The target is a dihydrofolate reductase from an uncultured bacterium: MPEIIESEIVKPEIIGIAAVAANGVIGASNDIPWRIPADWQRFKALTMGNVLIMGRKTFESIGKPLPGRTSIVVTRNTSVEIEGAMVVHSLEDALAEARKIEASEVFIIGGGELYTQAQHLADRLYVTEVHSAFEGDTYFAIEDPTTWTENKRVHHGTDERHIFPFDFVDYFRQE

The starting design is a 65-residue minibinder: MTEYQKKVRLLKNRILLQIYDMEFDIDKAREDPDVNLKEFIKNMEYDLEYADIAIKELEELEAQQ

Structure prediction before any mutation:
Amino acid sequence: MPEIIESEIVKPEIIGIAAVAANGVIGASNDIPWRIPADWQRFKALTMGNVLIMGRKTFESIGKPLPGRTSIVVTRNTSVEIEGAMVVHSLEDALAEARKIEASEVFIIGGGELYTQAQHLADRLYVTEVHSAFEGDTYFAIEDPTTWTENKRVHHGTDERHIFPFDFVDYFRQE
Amino acid sequence: MTEYQKKVRLLKNRILLQIYDMEFDIDKAREDPDVNLKEFIKNMEYDLEYADIAIKELEELEAQQ
């Protein structure tokens, strides 16, 4: 049993992590239109020590390889190299690389195209639901709510640093 | 939005993310008596370097107005 269990432990849990406005917006022209420091703090706490899979625009929005995490950037551009990150050309290739390094959890952190693909593969979604509408060109919505069970919801009201209320919501895939 | 406005927003966001990263690391160091101080300092220097890069780019962009 131990050797079989070690083999099964190598398969990573695939987790989507996103912040979504009340109208479904997740971004606007390479930028996120809101400021939620608590969301970035939660993101860092959840992802530290883990693999991050992101698109090129998401990497550019962050502007650096994130310390203490393994960054995998998905782009169709075969000539791109990024110091401090692994560049691949599909989500499937990114997941294969994560398996090679025996990651226990893999975080898909955007953008919209990867989130769309992730809904079909992910075991969990960590969604920050921002309770305001924003103008934007990139959207996220759960395509089939019956495939997801809300496991936890934590409400945050407005404060000195947060002018919009939001919830941290954990969804897990329902079998 | 104009291309100028998009670039300004991008650079401001990058600066804020470095600040949030530094705040996180400071809070963790305050809570952990076994924090690796060499690694903590390295992470702070890394975040500051990228904040400085973004600040310089923003200043150059604004000077071209």
């Amino acid at each position: 049993m131990p050797e079989i269990i070690e083999s099964e432990i190598v398969k990573p849990e695939i987790i989507g992590i996103a912040a979504v406005a009340a109208n479904g917006v997740i971004g606007a022209s390479n930028d996120i239109p809101w400021r939620i420091p608590a969301d970035w703090q939660r993101f860092k706490a959840l992802t530290m020590g883990n693999v991050l899979i992101m698109g090129r625009k998401t990497f550019e929005s962050i502007g650096k390889p994130l310390p203490g995490r393994t960054s995998i950037v998905v782009t169709r551009n075969t000539s791109v190299e990024i110091e401090g990150a692994m560049v691949v050309h599909s989500l499937e290739d990114a997941l294969a690389e994560a398996r090679k390094i025996e990651a226990s959890e893999v975080f898909i952190i955007g953008g919209g195209e990867l989130y769309t693909q992730a809904q079909h593969l992910a075991d969990r979604l960590y969604v920050t639901e921002v309770h305001s509408a924003f103008e934007g060109d990139t959207y996220f919505a759960i395509e089939d709510p019956t495939t997801w069970t809300e496991n936890k919801r934590v409400h945050h009201g407005t404060d000195e640093r947060h002018i919009f209320p939001f919830d941290f919501v954990d969804y897990f895939r329902q079998e | 939005m104009t291309e100028y406005q998009k670039k300004v927003r991008l650079l401001k966001n990058r600066i804020l993310l470095q600040i949030y990263d530094m705040e996180f690391d400071i809070d963790k160091a305050r809570e952990d008596p076994d924090v690796n101080l060499k690694e903590f300092i390295k992470n702070m220097e890394y975040d500051l370097e990228y904040a400085d890069i973004a600040i310089k780019e923003l200043e150059e962009l604004e000077a071209q107005q």

The binder's first helix lies across target loops around Asp31, Arg35 and Lys64 and a target helix bearing Trp40, Gln41 and Lys44. Its second helix meets the target's Lys64 to Pro67. All structures and binding outcomes here are computed, not measured in an experiment. Each variant is compared with the working design, the best one so far, and substitutions always refer to the binder.

## Position 23

Q: Glu23, on the first helix, forms a salt bridge with the target's Arg161. What does Glu23Lys do?

A: The variant is a far poorer predicted binder, with no reliable placement on the target. Lysine probably turns an attraction to Arg161 into a repulsion.

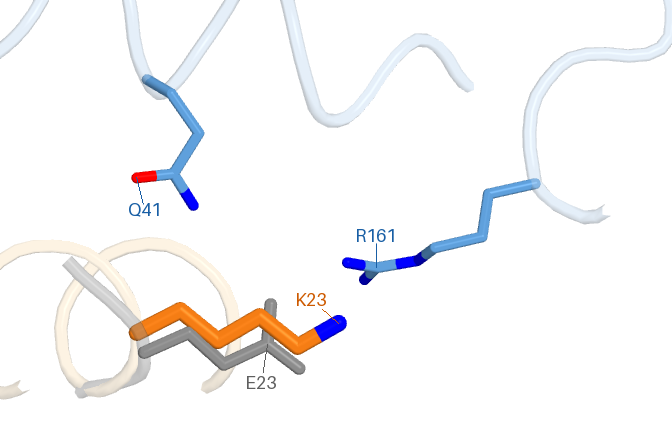
Glu23Lys, overlaid on the earlier pose near target Gln41 and Arg161, with the old side chain gray, the new one orange and target residues blue. Each close-up shows one of several predicted models, with close polar atoms joined by dashes; the text follows the consensus of the predictions, so the two can differ.

## Positions 14, 23 and 24

Q: Arg14 hydrogen-bonds to the target's Glu60 backbone and rests on Gly63, Glu23 pairs with Arg161, and Phe24 lies against Gln41, Lys44 and Ala45. How do Arg14His, Glu23Asp and Phe24Leu fare together?

A: The modelled interface deteriorates severely, and no dependable pose emerges. Each new side chain is shorter and may fall short of its partners, but their effects cannot be separated.

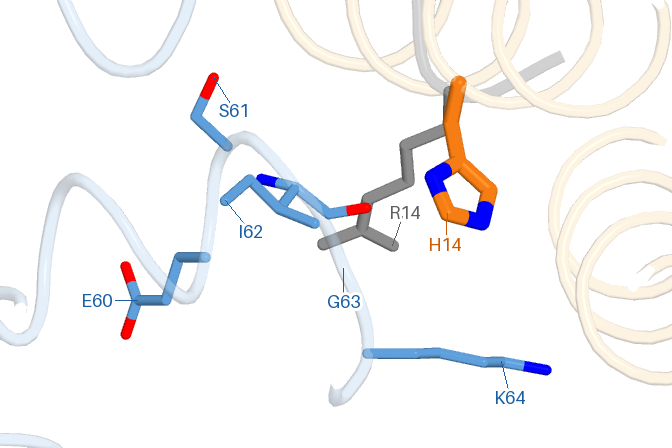
Arg14His beside target residues Glu60 to Lys64.

## Positions 10, 21 and 24

Q: Leu10 touches the target's Ser61, Asp21 hydrogen-bonds to Trp40 and pairs with Lys44 and Lys64, and Phe24 covers the target helix. What follows from Leu10Glu, Asp21Trp and Phe24Gly?

A: Predicted binding is much poorer, and the binder's position becomes uncertain. Losing the acid between the target's lysines could be responsible, as could replacing a ring with helix-weakening glycine or adding charge at position 10.

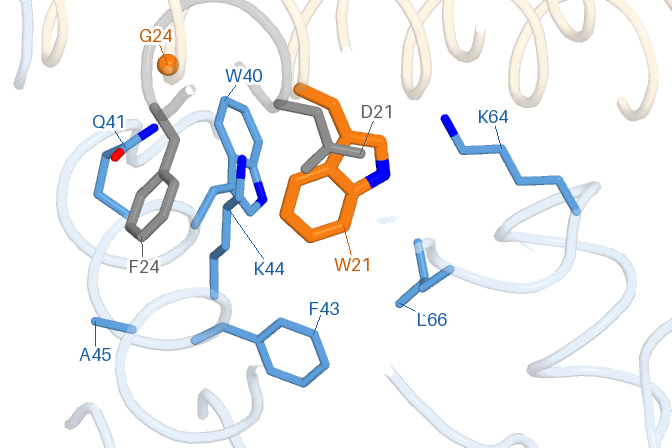
Asp21Trp and Phe24Gly near target Trp40, Lys44 and Lys64.

## Position 46

Q: On the second helix, Tyr46 sits against the target's Lys64 and Pro67 and hydrogen-bonds to the Pro65 backbone. What happens with Tyr46His?

A: This is a poorer predicted binder. His46 makes no lasting target contact, binder residues Gln18, Asp21 and Asp47 lose interactions with Lys64, and the binder's Lys12 nears the like-charged target Arg35. Tyrosine's longer ring and hydroxyl seem to steady the binder against this loop.

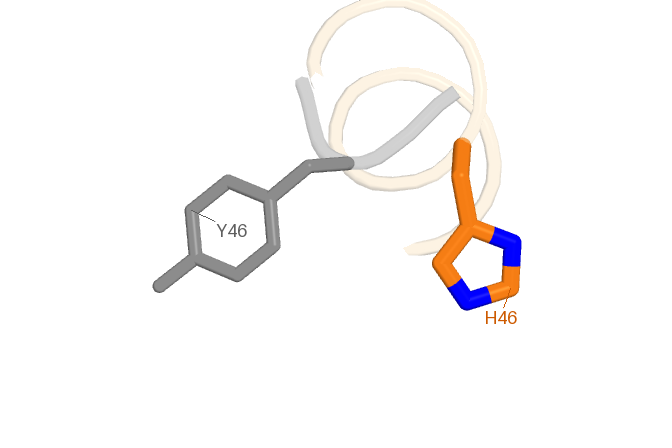
Tyr46His, with the old binder overlaid on the new pose and no target residue near enough to draw.

## Positions 13 and 14

Q: Asn13 grazes the target's Asp31 and Arg35, while Arg14 reaches the Glu60 backbone. What comes of Asn13Asp with Arg14Ser?

A: A far poorer predicted binder results, without a trustworthy pose. Aspartate might be repelled by Asp31, and serine is probably too short to reach Glu60. Either could account for the loss.

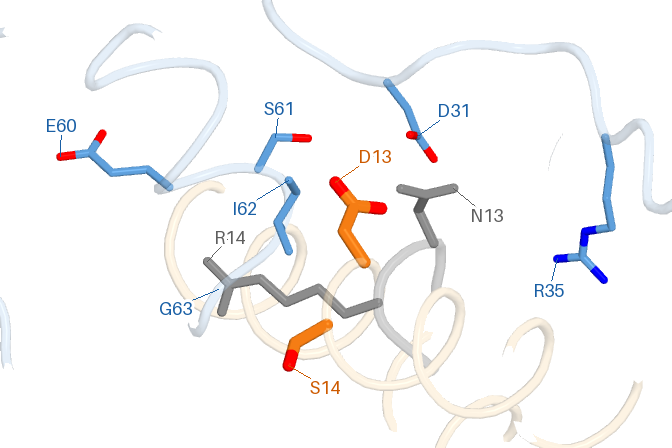
Asn13Asp and Arg14Ser near target Asp31, Arg35 and Glu60.

## Position 9

Q: Arg9 lies against the target's Asp31 in a salt bridge. What is the effect of Arg9Lys?

A: Predicted binding is essentially unchanged, and the working design stays. Lys9 keeps both the packing and the salt bridge, although the binder's Tyr20 loses its backbone hydrogen bond to target Gln41. Either long, positive side chain appears to serve.

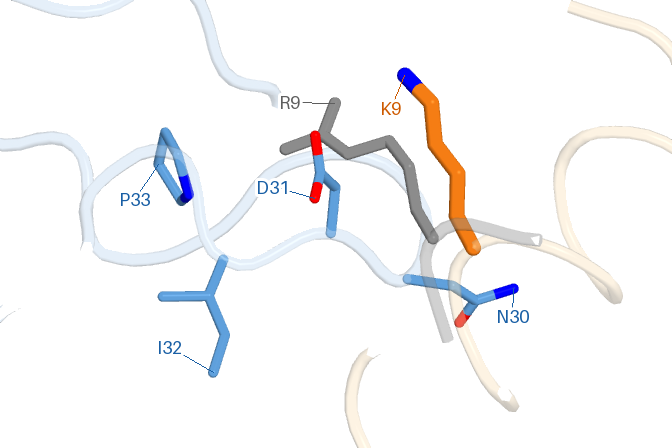
Arg9Lys beside target residues Asn30 to Pro33.

## Positions 17 and 46

Q: Leu17 rests on the target's Trp40, and Tyr46 on the Lys64 loop. How does Leu17Met with Tyr46Arg compare?

A: The modelled interface deteriorates. Met17 still meets Trp40, but Arg46 finds no stable partner and the binder's Gln18 no longer packs against Lys64. The resemblance to Tyr46His points toward the missing tyrosine, though methionine is not tested alone.

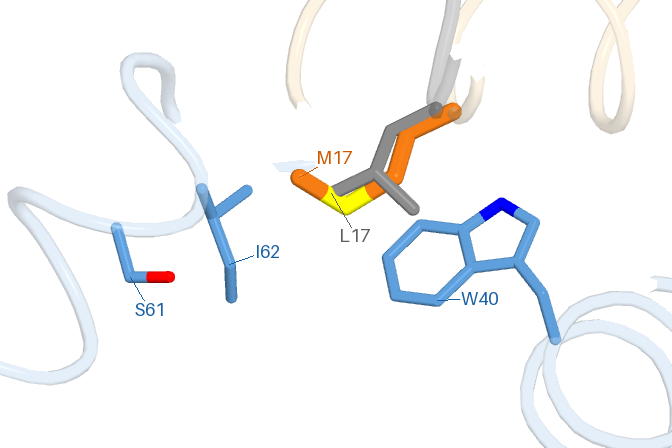
Leu17Met near target Trp40, Ser61 and Ile62.

## Positions 13, 20 and 50

Q: Asn13 skims the target's Asp31 and Arg35. Tyr20 lies on Pro37 and Trp40, its backbone hydrogen-bonded to Gln41, and Tyr50 touches Lys64. What do Asn13Tyr, Tyr20Phe and Tyr50Glu bring?

A: They make a much poorer predicted binder that has no well-defined pose. A bulky ring at position 13 may crowd the target loop, but the changes at 20 and 50 could also matter.

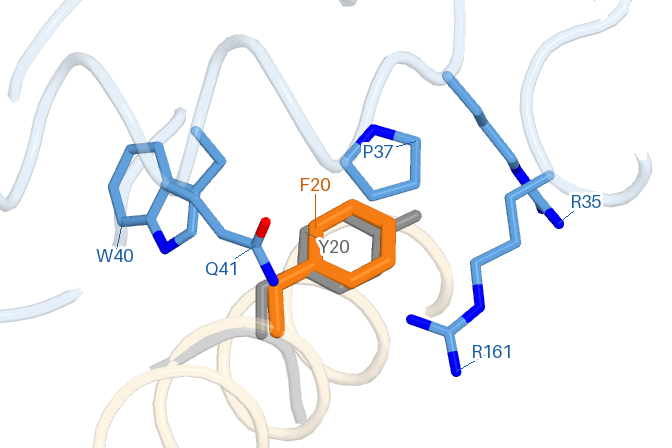
Tyr20Phe near target Arg35, Pro37, Trp40 and Gln41.

## Position 50

Q: Tyr50, on the second helix, leans on the target's Lys64. What does Tyr50Lys do?

A: The modelled interface is about as good as before, and the substitution is not kept. Lys50 also lies against Lys64, presumably through its hydrocarbon stem, so a ring seems unnecessary here.

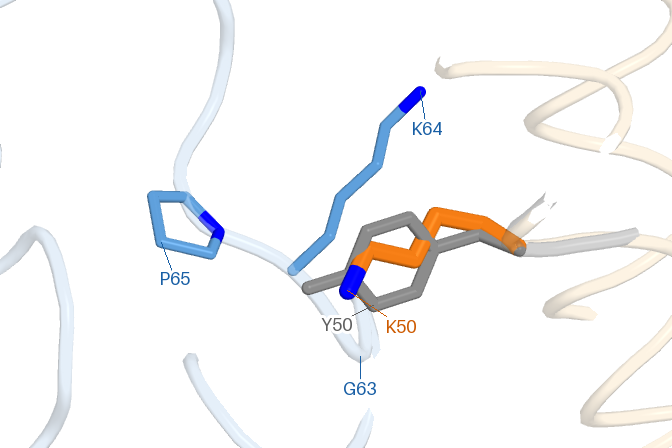
Tyr50Lys beside target Gly63, Lys64 and Pro65.

## Position 24

Q: Phe24 covers the target's Gln41, Lys44 and Ala45. How does Phe24Tyr fare?

A: It is a better predicted binder and becomes the working design. Tyr24 touches the same residues, so the contacts do not explain the gain. A ring with a polar tip may suit this partly polar helix surface.

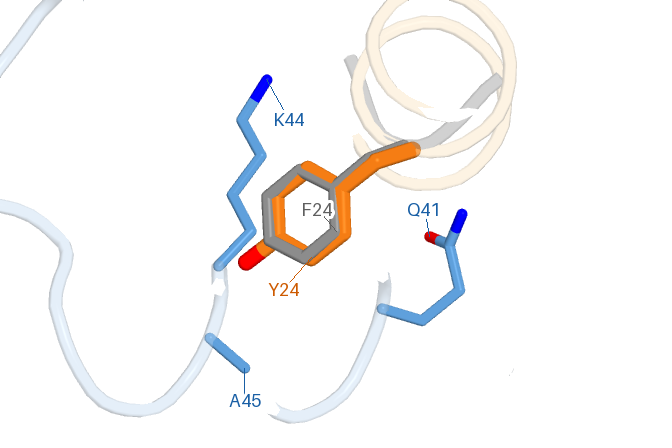
Phe24Tyr against target Gln41, Lys44 and Ala45.

## Positions 20 and 46

Q: Tyr20 sits on the target's Pro37 and Trp40, and Tyr46 on Lys64 and Pro67. What happens with Tyr20Thr and Tyr46Ser?

A: The modelled interface deteriorates sharply, leaving no credible pose. Small polar side chains probably cannot fill the space of these rings. Replacing Tyr46 is already costly alone, so threonine's share is unknown.

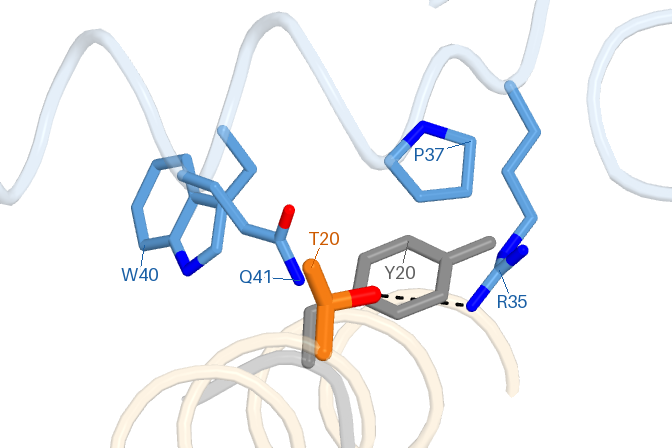
Tyr20Thr near target Arg35, Pro37, Trp40 and Gln41.

## Positions 17 and 20

Q: Leu17 and Tyr20 both touch the target's Trp40, and Tyr20 also meets Pro37 and Gln41. What follows from Leu17Tyr with Tyr20Trp?

A: The modelled interface improves, and both substitutions enter the working design. Tyr17 reaches Ile62 as well as Trp40, while Trp20 keeps the old contacts and extends to Arg35 and Ile36. The larger rings plausibly bury more of this largely nonpolar patch, although neither can be credited alone.

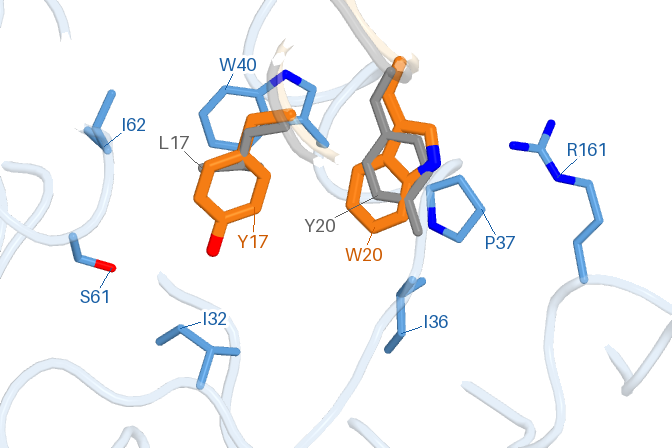
Leu17Tyr and Tyr20Trp near target Ile36, Pro37, Trp40 and Ile62.

## Positions 14 and 20

Q: Arg14 bonds to the target's Glu60 backbone, and Trp20 spans Arg35, Ile36, Pro37 and Trp40. What comes of Arg14Leu and Trp20Leu?

A: This variant is a far poorer predicted binder and cannot be placed with confidence. Leucine lacks both arginine's hydrogen-bonding tip and tryptophan's broad face, and either loss may be at fault.

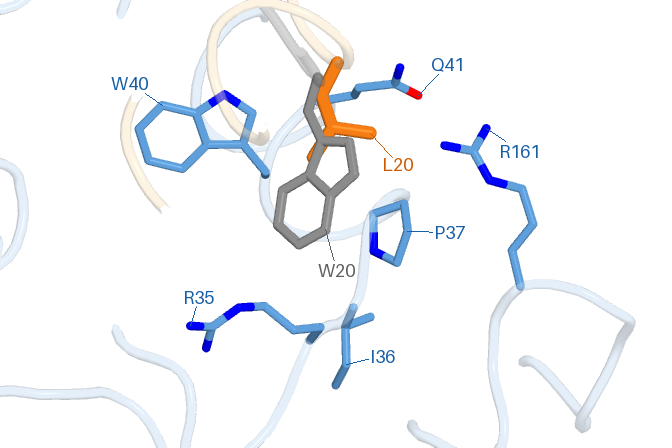
Trp20Leu near target Arg35, Ile36, Pro37 and Trp40.

## Positions 12 and 25

Q: Lys12 only brushes the target's Arg35, and Asp25 forms a salt bridge with Lys44. What is the effect of Lys12Leu with Asp25Glu?

A: Predicted binding is much poorer. Yet Leu12 still brushes Arg35, Glu25 keeps the salt bridge, and the binder's Arg9 gains a hydrogen bond to the target's Pro33 backbone. These contacts leave the drop unexplained.

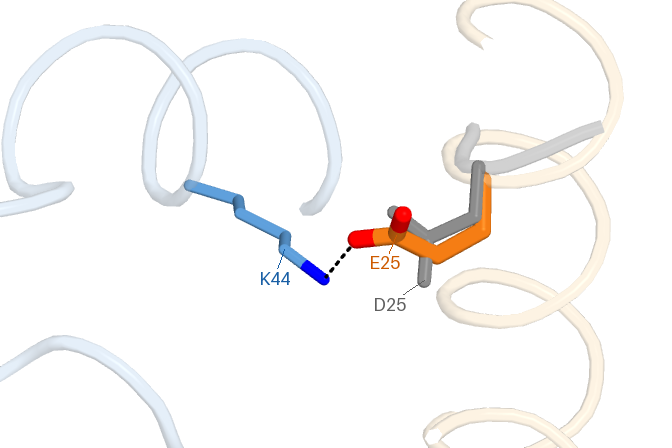
Asp25Glu beside target Lys44.

## Positions 10, 23 and 47

Q: Leu10 touches the target's Ser61, Glu23 pairs with Arg161, and Asp47 pairs with Lys64. How do Leu10Arg, Glu23Gly and Asp47Glu compare?

A: The modelled interface deteriorates greatly. Arg10 trades Ser61 for a hydrogen bond from its backbone to Asp31, Glu47 pairs with Lys44 and Lys64, and the binder's Arg9 bonds to the target's Pro33 backbone. Gly23 merely grazes Gln41. The lost Arg161 salt bridge is a likely contributor, in keeping with Glu23Lys.

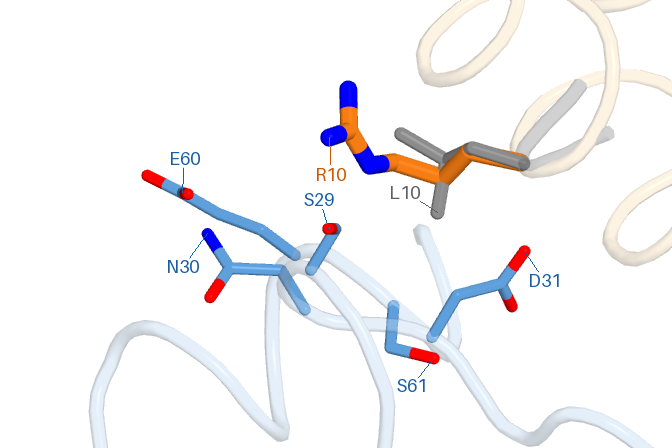
Leu10Arg near target Asp31, Glu60 and Ser61.

## Positions 14, 25 and 50

Q: Arg14 reaches the target's Glu60 backbone, Asp25 pairs with Lys44, and Tyr50 rests on Lys64. What do Arg14Met, Asp25Arg and Tyr50Ile do?

A: They give a far poorer predicted binder with no settled pose. Methionine cannot donate arginine's hydrogen bond, and Arg25 would bring a positive charge toward Lys44. Both are plausible causes, and isoleucine's part is unknown.

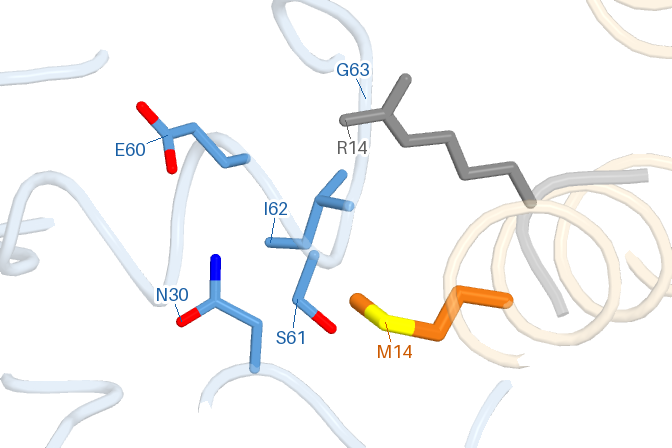
Arg14Met, overlaid on the earlier pose near target Glu60 to Gly63.

## Positions 17, 18 and 21

Q: Tyr17 touches the target's Trp40 and Ile62. Gln18 lies along Lys64 and hydrogen-bonds to it, and Asp21 bonds to Trp40 and pairs with Lys44 and Lys64. What happens with Tyr17Leu, Gln18Asn and Asp21Glu?

A: The result is a better predicted binder and the new working design. Leu17 retains both contacts, and Asn18 keeps only the hydrogen bond. Glu21 still bonds to Trp40, now packs against Lys44 and Leu66 too, adds a hydrogen bond from its backbone to Lys44, and pairs with Lys44 and Arg69. Glutamate's extra reach is a plausible explanation, though it is not isolated.

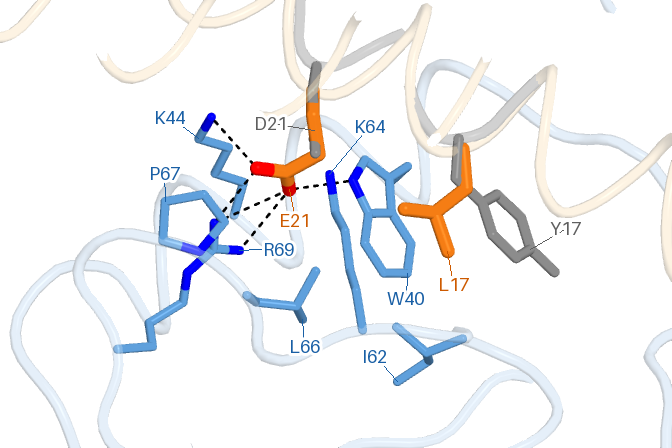
Tyr17Leu and Asp21Glu near target Trp40, Lys44, Ile62, Leu66 and Arg69.

## Position 47

Q: Asp47, on the second helix, forms a salt bridge with the target's Lys64. How does Asp47Trp fare?

A: The modelled interface deteriorates, so aspartate stays. Trp47 lies against Lys64 and Pro67, but this packing apparently does not make up for the lost charge pair.

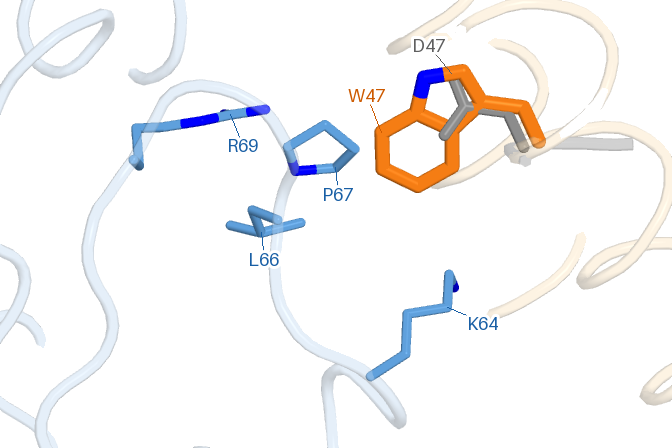
Asp47Trp near target Lys64, Leu66, Pro67 and Arg69.

## What the target wants

The best design overall is: MTEYQKKVRLLKNRILLNIWEMEYDIDKAREDPDVNLKEFIKNMEYDLEYADIAIKELEELEAQQ

It carries Gln18Asn, Tyr20Trp, Asp21Glu and Phe24Tyr, with position 17 back at leucine. It is a far better predicted binder than the start, and its interface is modelled with confidence.

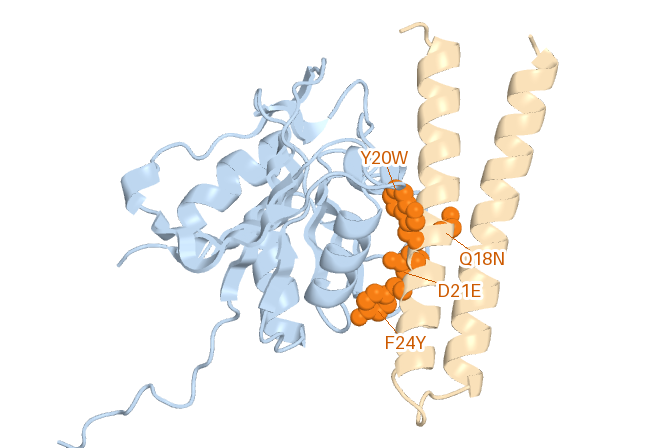
The final complex, with the target pale blue, the binder pale orange and side chains that differ from the start as orange spheres.

The predictions favor a nonpolar core around the target's Pro37, Trp40 and Ile62, with a broad tryptophan at binder position 20 and leucine or tyrosine at 17. They also favor tyrosine at 24, over the target helix, and at 46, against the Lys64 loop.

Around this core the target is largely positive, and the predictions favor acids facing it: binder Glu21 toward Lys44 and Arg69, Glu23 toward Arg161, Asp25 toward Lys44 and Asp47 toward Lys64. Asn18 adds a hydrogen bond to Lys64. The evidence is most direct at 23 and 47, where single substitutions that remove the acid weaken predicted binding.

At the other end of the site, binder position 9 accepts arginine or lysine near the target's Asp31, which binder Leu10 and Asn13 also contact in the final model. Arg14 looks worth keeping for its bond to the target's Glu60 backbone, although it is only ever replaced alongside other residues. Position 50 tolerates tyrosine or lysine.

The predictions argue against reversing or removing the acidic charges, shrinking the rings at 20 and 24, and replacing Tyr46. They also caution that added contacts alone do not guarantee a better modelled interface.